The starting design is a 68-residue helical minibinder set against a bacterial methylated-DNA--protein-cysteine methyltransferase, a DNA repair protein. The structures and binding effects described here all come from computation, and none has been measured.

Target sequence: MKDIFSHIIKVSSQYSAHHTRLNAAYLDTPLGPMIAIADETALYLLEFMDRKAFEQKIIRFLQKTKSKLITEITKPIGSIREELINYFNGTLKNFKTPIHYLGSPFQQKVWQALTKISYGKTKSYLQLAETIGKPTAFRAVAQANSTNPLAIIVPCHRVINANGNLGGYAAGIIRKKWLLEHEAKI

Starting binder sequence: MSEEERRRRRENAERMARTMRELVREGEISAEDALGYARRYAASMRNSEVYEEMRRVIRELRRLVRRQ

Structure prediction before any mutation:
Amino acid sequence: MKDIFSHIIKVSSQYSAHHTRLNAAYLDTPLGPMIAIADETALYLLEFMDRKAFEQKIIRFLQKTKSKLITEITKPIGSIREELINYFNGTLKNFKTPIHYLGSPFQQKVWQALTKISYGKTKSYLQLAETIGKPTAFRAVAQANSTNPLAIIVPCHRVINANGNLGGYAAGIIRKKWLLEHEAKI
Amino acid sequence: MSEEERRRRRENAERMARTMRELVREGEISAEDALGYARRYAASMRNSEVYEEMRRVIRELRRLVRRQ
């Protein structure tokens, strides 16, 4: 996974002539390695590096933001690194790292609503759609949920089917169940 | 690396193994899908605690796939 991270940093340099700089970090977690991408003030992306189409997702992100990645630690990178350690240790239940959302107004509304689902709690897709004032749009809500660029800190894993079934998760149903069980422990 | 960190890694690997077994037992994922994930997880984590636990899980899942 570190080789993939180094490759992403190298590929990003082809955008350096006309682009902003974002900070990227490789993060080891109990669920696998992740990449974090931030500026000086906020986190933009937090993603498992073994997800389907990972490199394509990062390239699209780099094109959209017109950014080059550098590996220097910034305040948001240091913050999310520490918070993930504490989250997985069971001592942190609320993330404080500032987030910068990159998405449509509808996507951002859904992602912001996700952050209101408390640690150890769940909502159905219908309940989430009701929260944003669009109860008949639960399929569109599920679509926006699946495009969440910020795994764990924006808790899309906390949304399940109304019948109690887990439903989908971009990082895989095994990780979703693990995260829910982790949060259910006292 | 400290002994406390090794213990935590082992506990997390054991929790992952339990999660995979539970999902297979409940029919939420196939033994084949769980086997594929266990192999990728072991390869991505690159530590002895994960490797040891996943080796046991992979052996178990391989038997289940053969019976399908």

The binder's first helix lies along a target helix bearing Ile174, Lys177, Trp178, Glu181 and His182, and also reaches the target's Asn89. Its second helix meets the target's Ile174 and Arg175 and the stretch from Pro30 to Pro33. Each substitution is made in the working design, the best binder found up to that point.

Does asparagine in place of Arg15 make a better binder, a worse one, or an equivalent one?

Result: A far worse one, by prediction. In the first helix, Arg15 lies against the target's Trp178 and His182 and hydrogen bonds to the histidine. Asparagine keeps only Trp178, and the binder's Thr19 also loses its hydrogen bond to Glu181. Arginine's reach seems to outweigh any repulsion from the target's nearby Lys185.

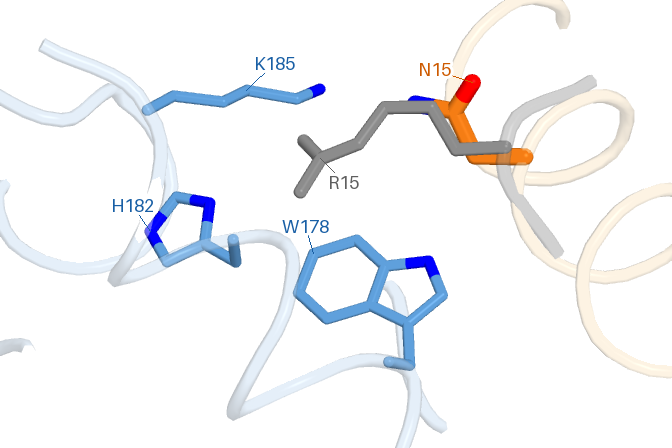
Asparagine (orange) in place of Arg15 (gray), with the target's Trp178, His182 and Lys185 in blue. Throughout, dashed lines are the polar contacts of just the one model drawn; a bond that most other predictions lack is treated as absent in the text.

Could tyrosine in place of Glu22 weaken the interaction with the target?

Result: Yes, it likely weakens it. Both residues rest against the target's Lys177, and tyrosine removes a negative charge close to its Glu181. However, the salt bridge from the binder's Glu26 to Lys177 disappears. The lysine may prefer acidic neighbors, though the contacts do not settle the cause.

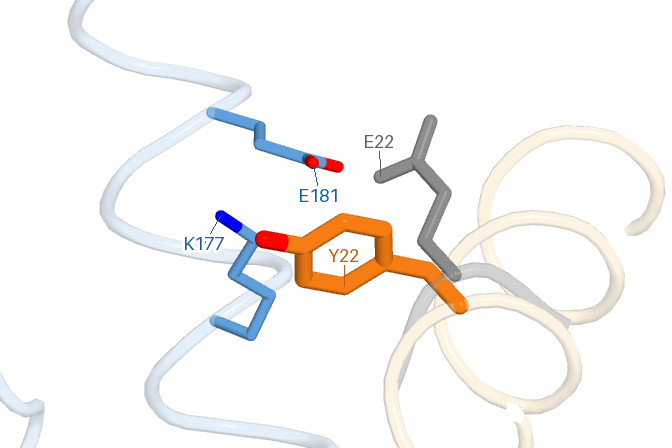
Tyrosine in place of Glu22, beside the target's Lys177 and Glu181.

Does serine in place of Thr19 damage binding to the target?

Result: It does; predicted binding suffers badly. Thr19, in the first helix, nestles among the target's Ile174, Lys177 and Trp178 and hydrogen bonds to Glu181. Serine retains only Lys177, and the binder's Glu26 and Met45 lose their contacts with Lys177 and Pro30, respectively. Without threonine's methyl group, this largely nonpolar spot is probably underfilled.

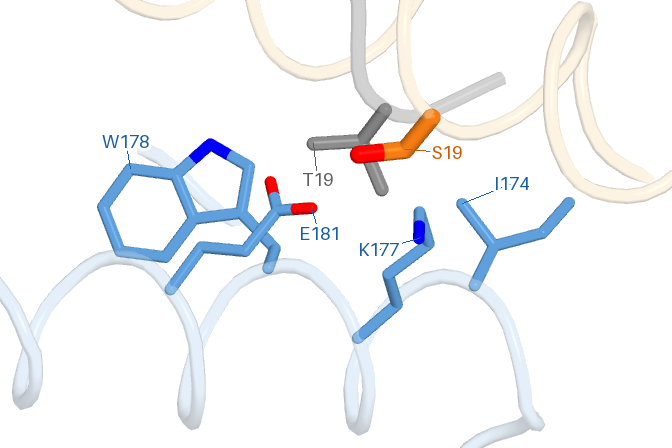
Serine in place of Thr19, among the target's Ile174, Lys177, Trp178 and Glu181.

Is the binder better, worse or equivalent with methionine in place of Glu28?

Result: About equivalent in predicted binding, so Glu28 stays. This loop residue only grazes the target's Asn165 and Ile173, and methionine merely brushes Ile173. The position appears too peripheral for the added hydrophobic surface to matter.

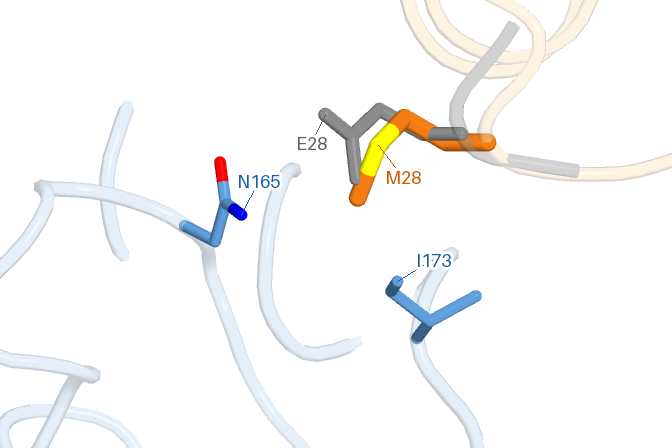
Methionine in place of Glu28, near the target's Asn165 and Ile173.

Might tryptophan in place of Tyr37 loosen the binder's hold?

Result: Yes, a weaker hold is expected. From the second helix, either ring lies against the target's Ile174 and Arg175, but only tyrosine hydrogen bonds to Arg175. The larger ring finds no new partner, so it plausibly gives up a polar contact for nothing in return.

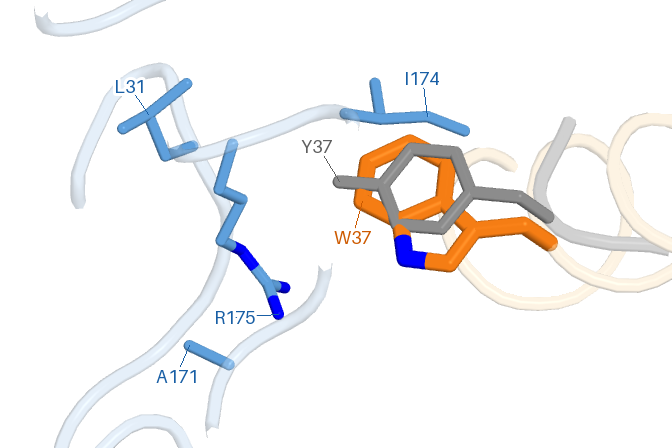
Tryptophan in place of Tyr37, with the target's Leu31, Ala171, Ile174 and Arg175.

Does binding suffer with valine in place of Thr19?

Result: It doesn't; predicted binding improves, and this becomes the working design. Valine has threonine's branched shape with a methyl replacing the hydroxyl. It gives up the hydrogen bond to the target's Glu181 but keeps Ile174, Lys177 and Trp178, whose hydrocarbon surfaces probably suit a fully nonpolar neighbor.

Elsewhere in the binder, Arg18 now forms a salt bridge with Glu181, and Asn12 meets Trp178, hydrogen bonding to it through its own backbone. The improvement comes despite Glu26 losing its salt bridge to the target's Lys177 and Ser44 losing touch with the target's Met1.

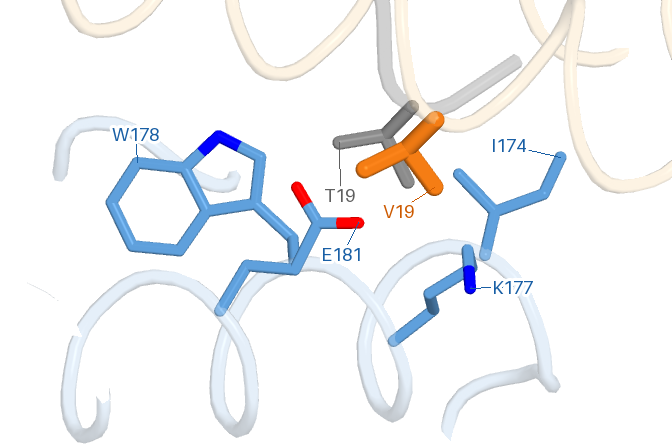
Valine in place of Thr19, among the target's Ile174, Lys177, Trp178 and Glu181.

How does asparagine in place of Met45 compare: better, worse or equivalent?

Result: Worse, as modelled. Met45 extends from the second helix to the target's Pro30, whereas asparagine makes no lasting contact. The binder's hydrogen bonds from Arg15 to His182 and from Tyr37 to Arg175 also go. A short amide is presumably a poor partner for the nonpolar proline ring.

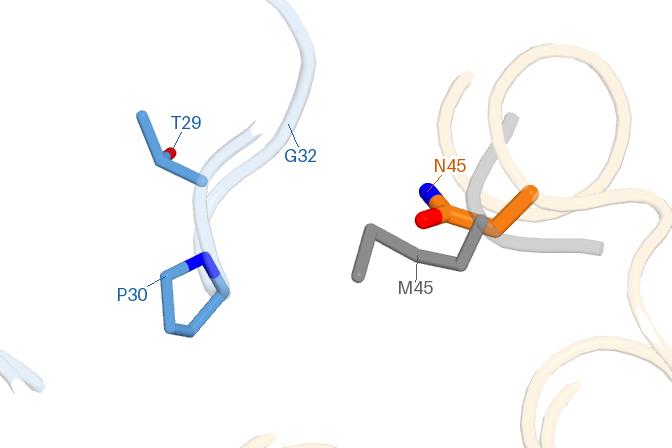
Asparagine in place of Met45, near the target's Thr29, Pro30 and Gly32.

Could glutamine in place of Met16 weaken the interaction?

Result: Yes, it likely weakens it greatly. Met16, in the first helix, leans on the target's Trp178. Glutamine touches both Trp178 and Leu31, and the binder's Ile29 gains Ile173, but these additions put a polar amide in hydrophobic surroundings, which is probably costly. The binder also loses the hydrogen bonds from Asn12 to Trp178 and from Tyr37 to Arg175, along with Arg15's packing against His182.

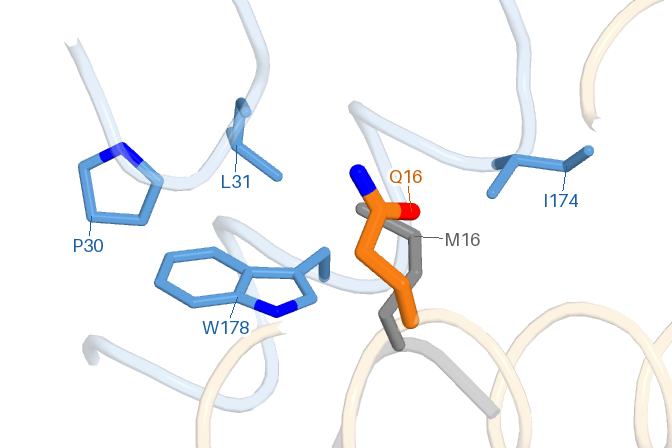
Glutamine in place of Met16, with the target's Pro30, Leu31, Ile174 and Trp178.

Does valine in place of Met16 harm binding?

Result: It does; computed binding declines. Valine is nonpolar but short, and only skims the target's Pro30, Leu31 and Trp178. The binder's Asn12 loses Trp178, and Tyr37 loses its hydrogen bond to Arg175. Together with the glutamine design, this suggests that position 16 needs both length and hydrophobicity.

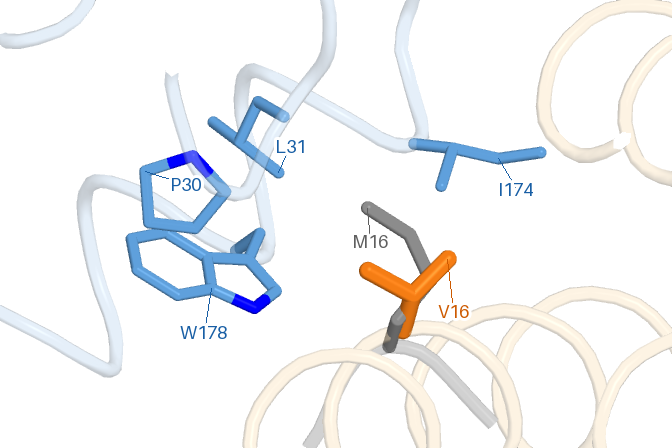
Valine in place of Met16, with the target's Pro30, Leu31, Ile174 and Trp178.

Does histidine in place of Val19 leave the binder better, worse or equivalent?

Result: Much worse, according to the prediction. Histidine hydrogen bonds to the target's Glu181 and to the backbone of Ile174 and Trp178, but loses valine's packing against Ile174, and the binder shifts on the target. Its Arg9 gains a salt bridge to Asp28, while Asn12 lets go of Trp178 and Arg15 no longer rests on His182. The polar ring seems too bulky here, whatever hydrogen bonds it adds.

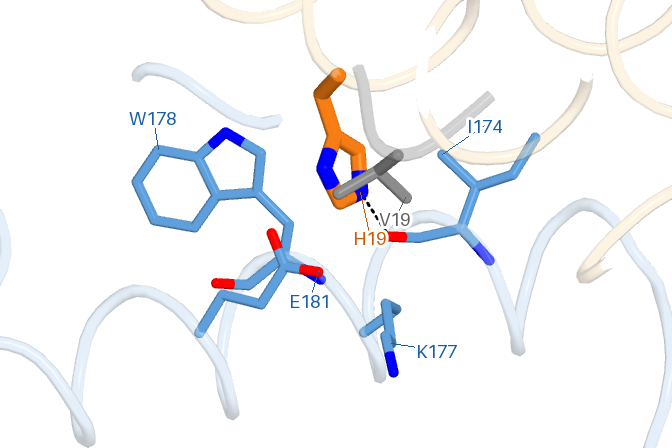
Histidine in place of Val19, among the target's Ile174, Lys177, Trp178 and Glu181.

Might isoleucine in place of Arg15 weaken the interaction?

Result: Yes, a large loss is predicted. Isoleucine avoids arginine's charge clash with the target's Lys185 and still meets Trp178, but both the packing and the hydrogen bond with His182 vanish. Like asparagine, it is probably too short to span Trp178 and His182.

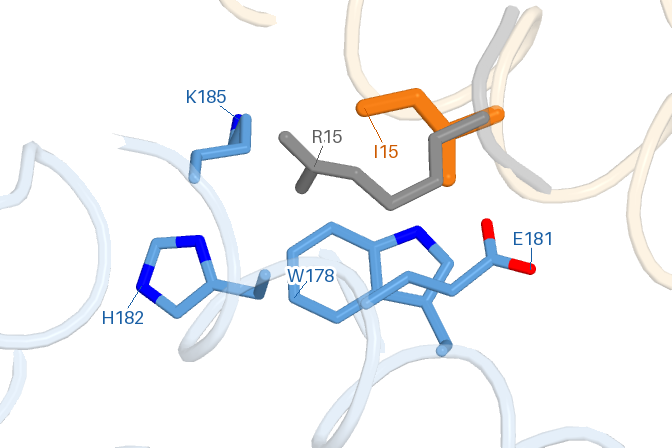
Isoleucine in place of Arg15, with the target's Trp178, Glu181, His182 and Lys185.

Is binding damaged by arginine in place of Asn12?

Result: It isn't; modelled binding improves, and the working design now carries Arg12 alongside Val19. This first-helix position keeps its contacts with the target's Pro30 and Trp178, including the backbone hydrogen bond. Arginine also reaches across to lie against Phe88 and to hydrogen bond with that residue's backbone and with Asn89. A long stem tipped with hydrogen bond donors appears well suited to this mix of nonpolar and polar partners.

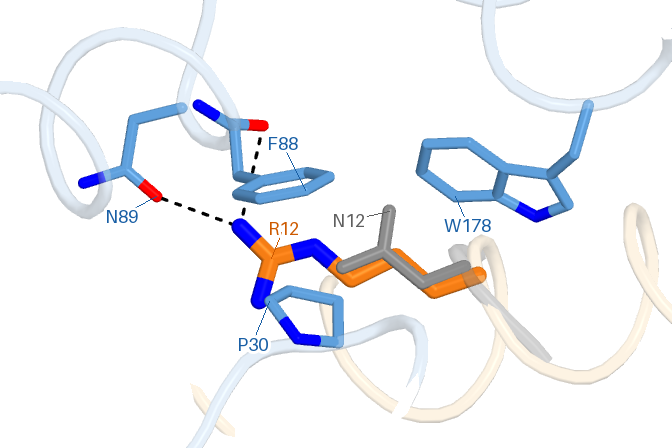
Arginine in place of Asn12, with the target's Pro30, Phe88, Asn89 and Trp178.

Is tyrosine in place of Arg12 better, worse or equivalent?

Result: Worse, by prediction. Tyrosine still meets the target's Pro30, Phe88 and Trp178 and hydrogen bonds to the backbone of Phe88 and Asn89, while the binder's Met16 gains Leu31. Such similar contacts do not explain the decline, although arginine's charge or flexibility may matter.

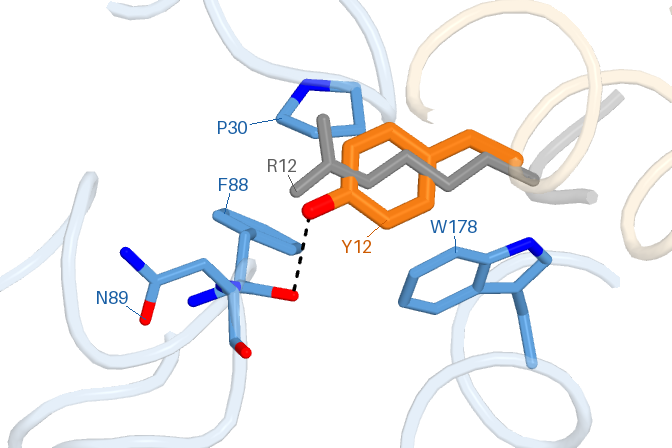
Tyrosine in place of Arg12, with the target's Pro30, Phe88, Asn89 and Trp178.

Could tryptophan in place of Leu23 weaken the binder's grip?

Result: Yes, severely in the prediction, which no longer places the binder reliably on the target. Leu23, late in the first helix, fits against the target's Ile173, Ile174 and Lys177. The much larger ring may not fit that space, but there are no dependable contacts to confirm this.

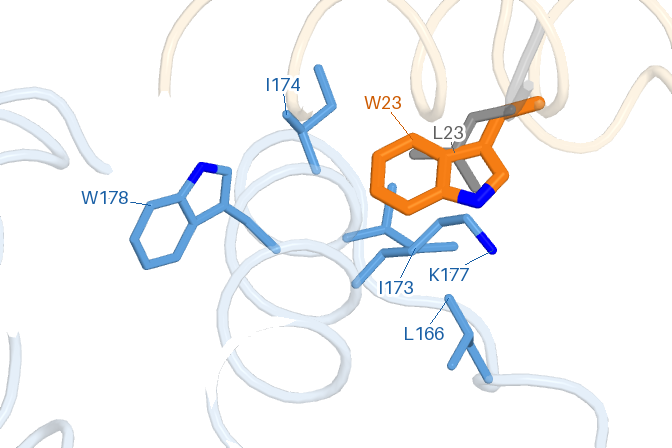
Tryptophan in place of Leu23, overlaid on the working design's pose, with the target's Leu166, Ile173, Ile174, Lys177 and Trp178.

With Arg12 now present, does isoleucine in place of Arg15 damage binding?

Result: It does; predicted binding falls sharply, and the binder's position becomes uncertain. In this working design Arg15 rests against the target's Trp178 and His182 without a hydrogen bond, so its reach and packing probably matter in themselves. Arg12 does not make up for its removal.

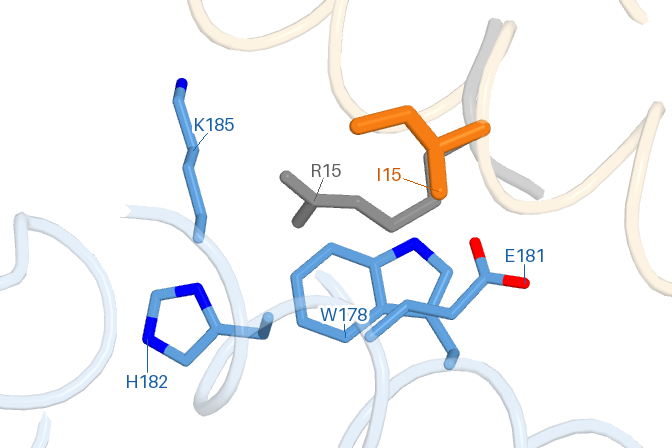
Isoleucine in place of Arg15, overlaid on the working design's pose, with the target's Trp178, Glu181, His182 and Lys185.

Does serine in place of Ile29 give a better, worse or equivalent binder?

Result: A worse one is expected. From the binder's loop, Ile29 helps cover the target's Ile174. Serine loses that contact and only brushes Ile173, probably leaving the hydrophobic patch less well buried.

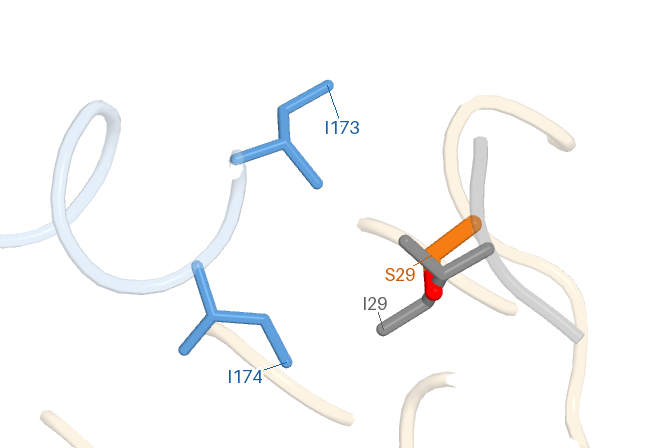
Serine in place of Ile29, near the target's Ile173 and Ile174.

Might glutamine in place of Arg12 weaken the interaction?

Result: Yes, it likely does. Glutamine keeps the contacts with the target's Pro30 and Trp178 but loses Phe88 and Asn89, and the salt bridge from the binder's Glu11 to Lys185 disappears. Like the original asparagine, it seems too short to make arginine's additional contacts.

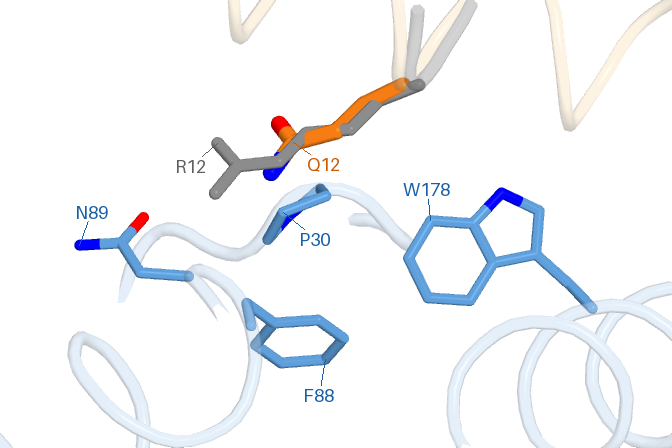
Glutamine in place of Arg12, with the target's Pro30, Phe88, Asn89 and Trp178.

The best design overall carries valine in place of Thr19 and arginine in place of Asn12. It is predicted to bind better than the starting design, and its interface is modelled with confidence.

Final binder sequence: MSEEERRRRRERAERMARVMRELVREGEISAEDALGYARRYAASMRNSEVYEEMRRVIRELRRLVRRQ

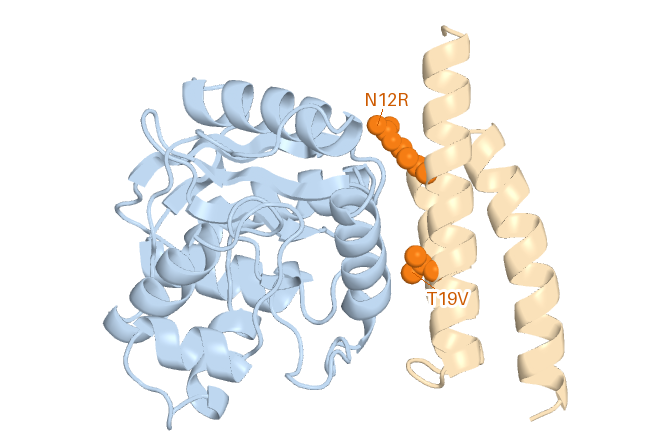
The final complex, with the target in pale blue, the binder in pale orange and the substituted side chains, Arg12 and Val19, as orange spheres.

Against this target, the predictions favor a first helix with closely fitted nonpolar side chains over the target's Ile174, Lys177 and Trp178. In the binder, that means compact, branched valine at 19, long methionine at 16 and leucine at 23, with isoleucine at loop position 29 helping to cover Ile174. They also favor arginine at 12, reaching the target's Phe88 and Asn89, and at 15, spanning its Trp178 and His182.

Around this core, the modelled preference is for binder Glu22 beside the target's Lys177, Tyr37 against Ile174 and Arg175, and Met45 against Pro30. The binder's Glu11 and Arg18 form salt bridges and its Tyr41 hydrogen bonds to the target's backbone, though none of them is varied, and position 28 tolerates methionine.

The predictions disfavor shorter side chains at 12 and 15, polar or undersized ones at 16, 19, 29 and 45, and the aromatic replacements tried at 12, 19, 22, 23 and 37. Extra hydrogen bonds or relief from a like charge are not expected to repay a loss of fit.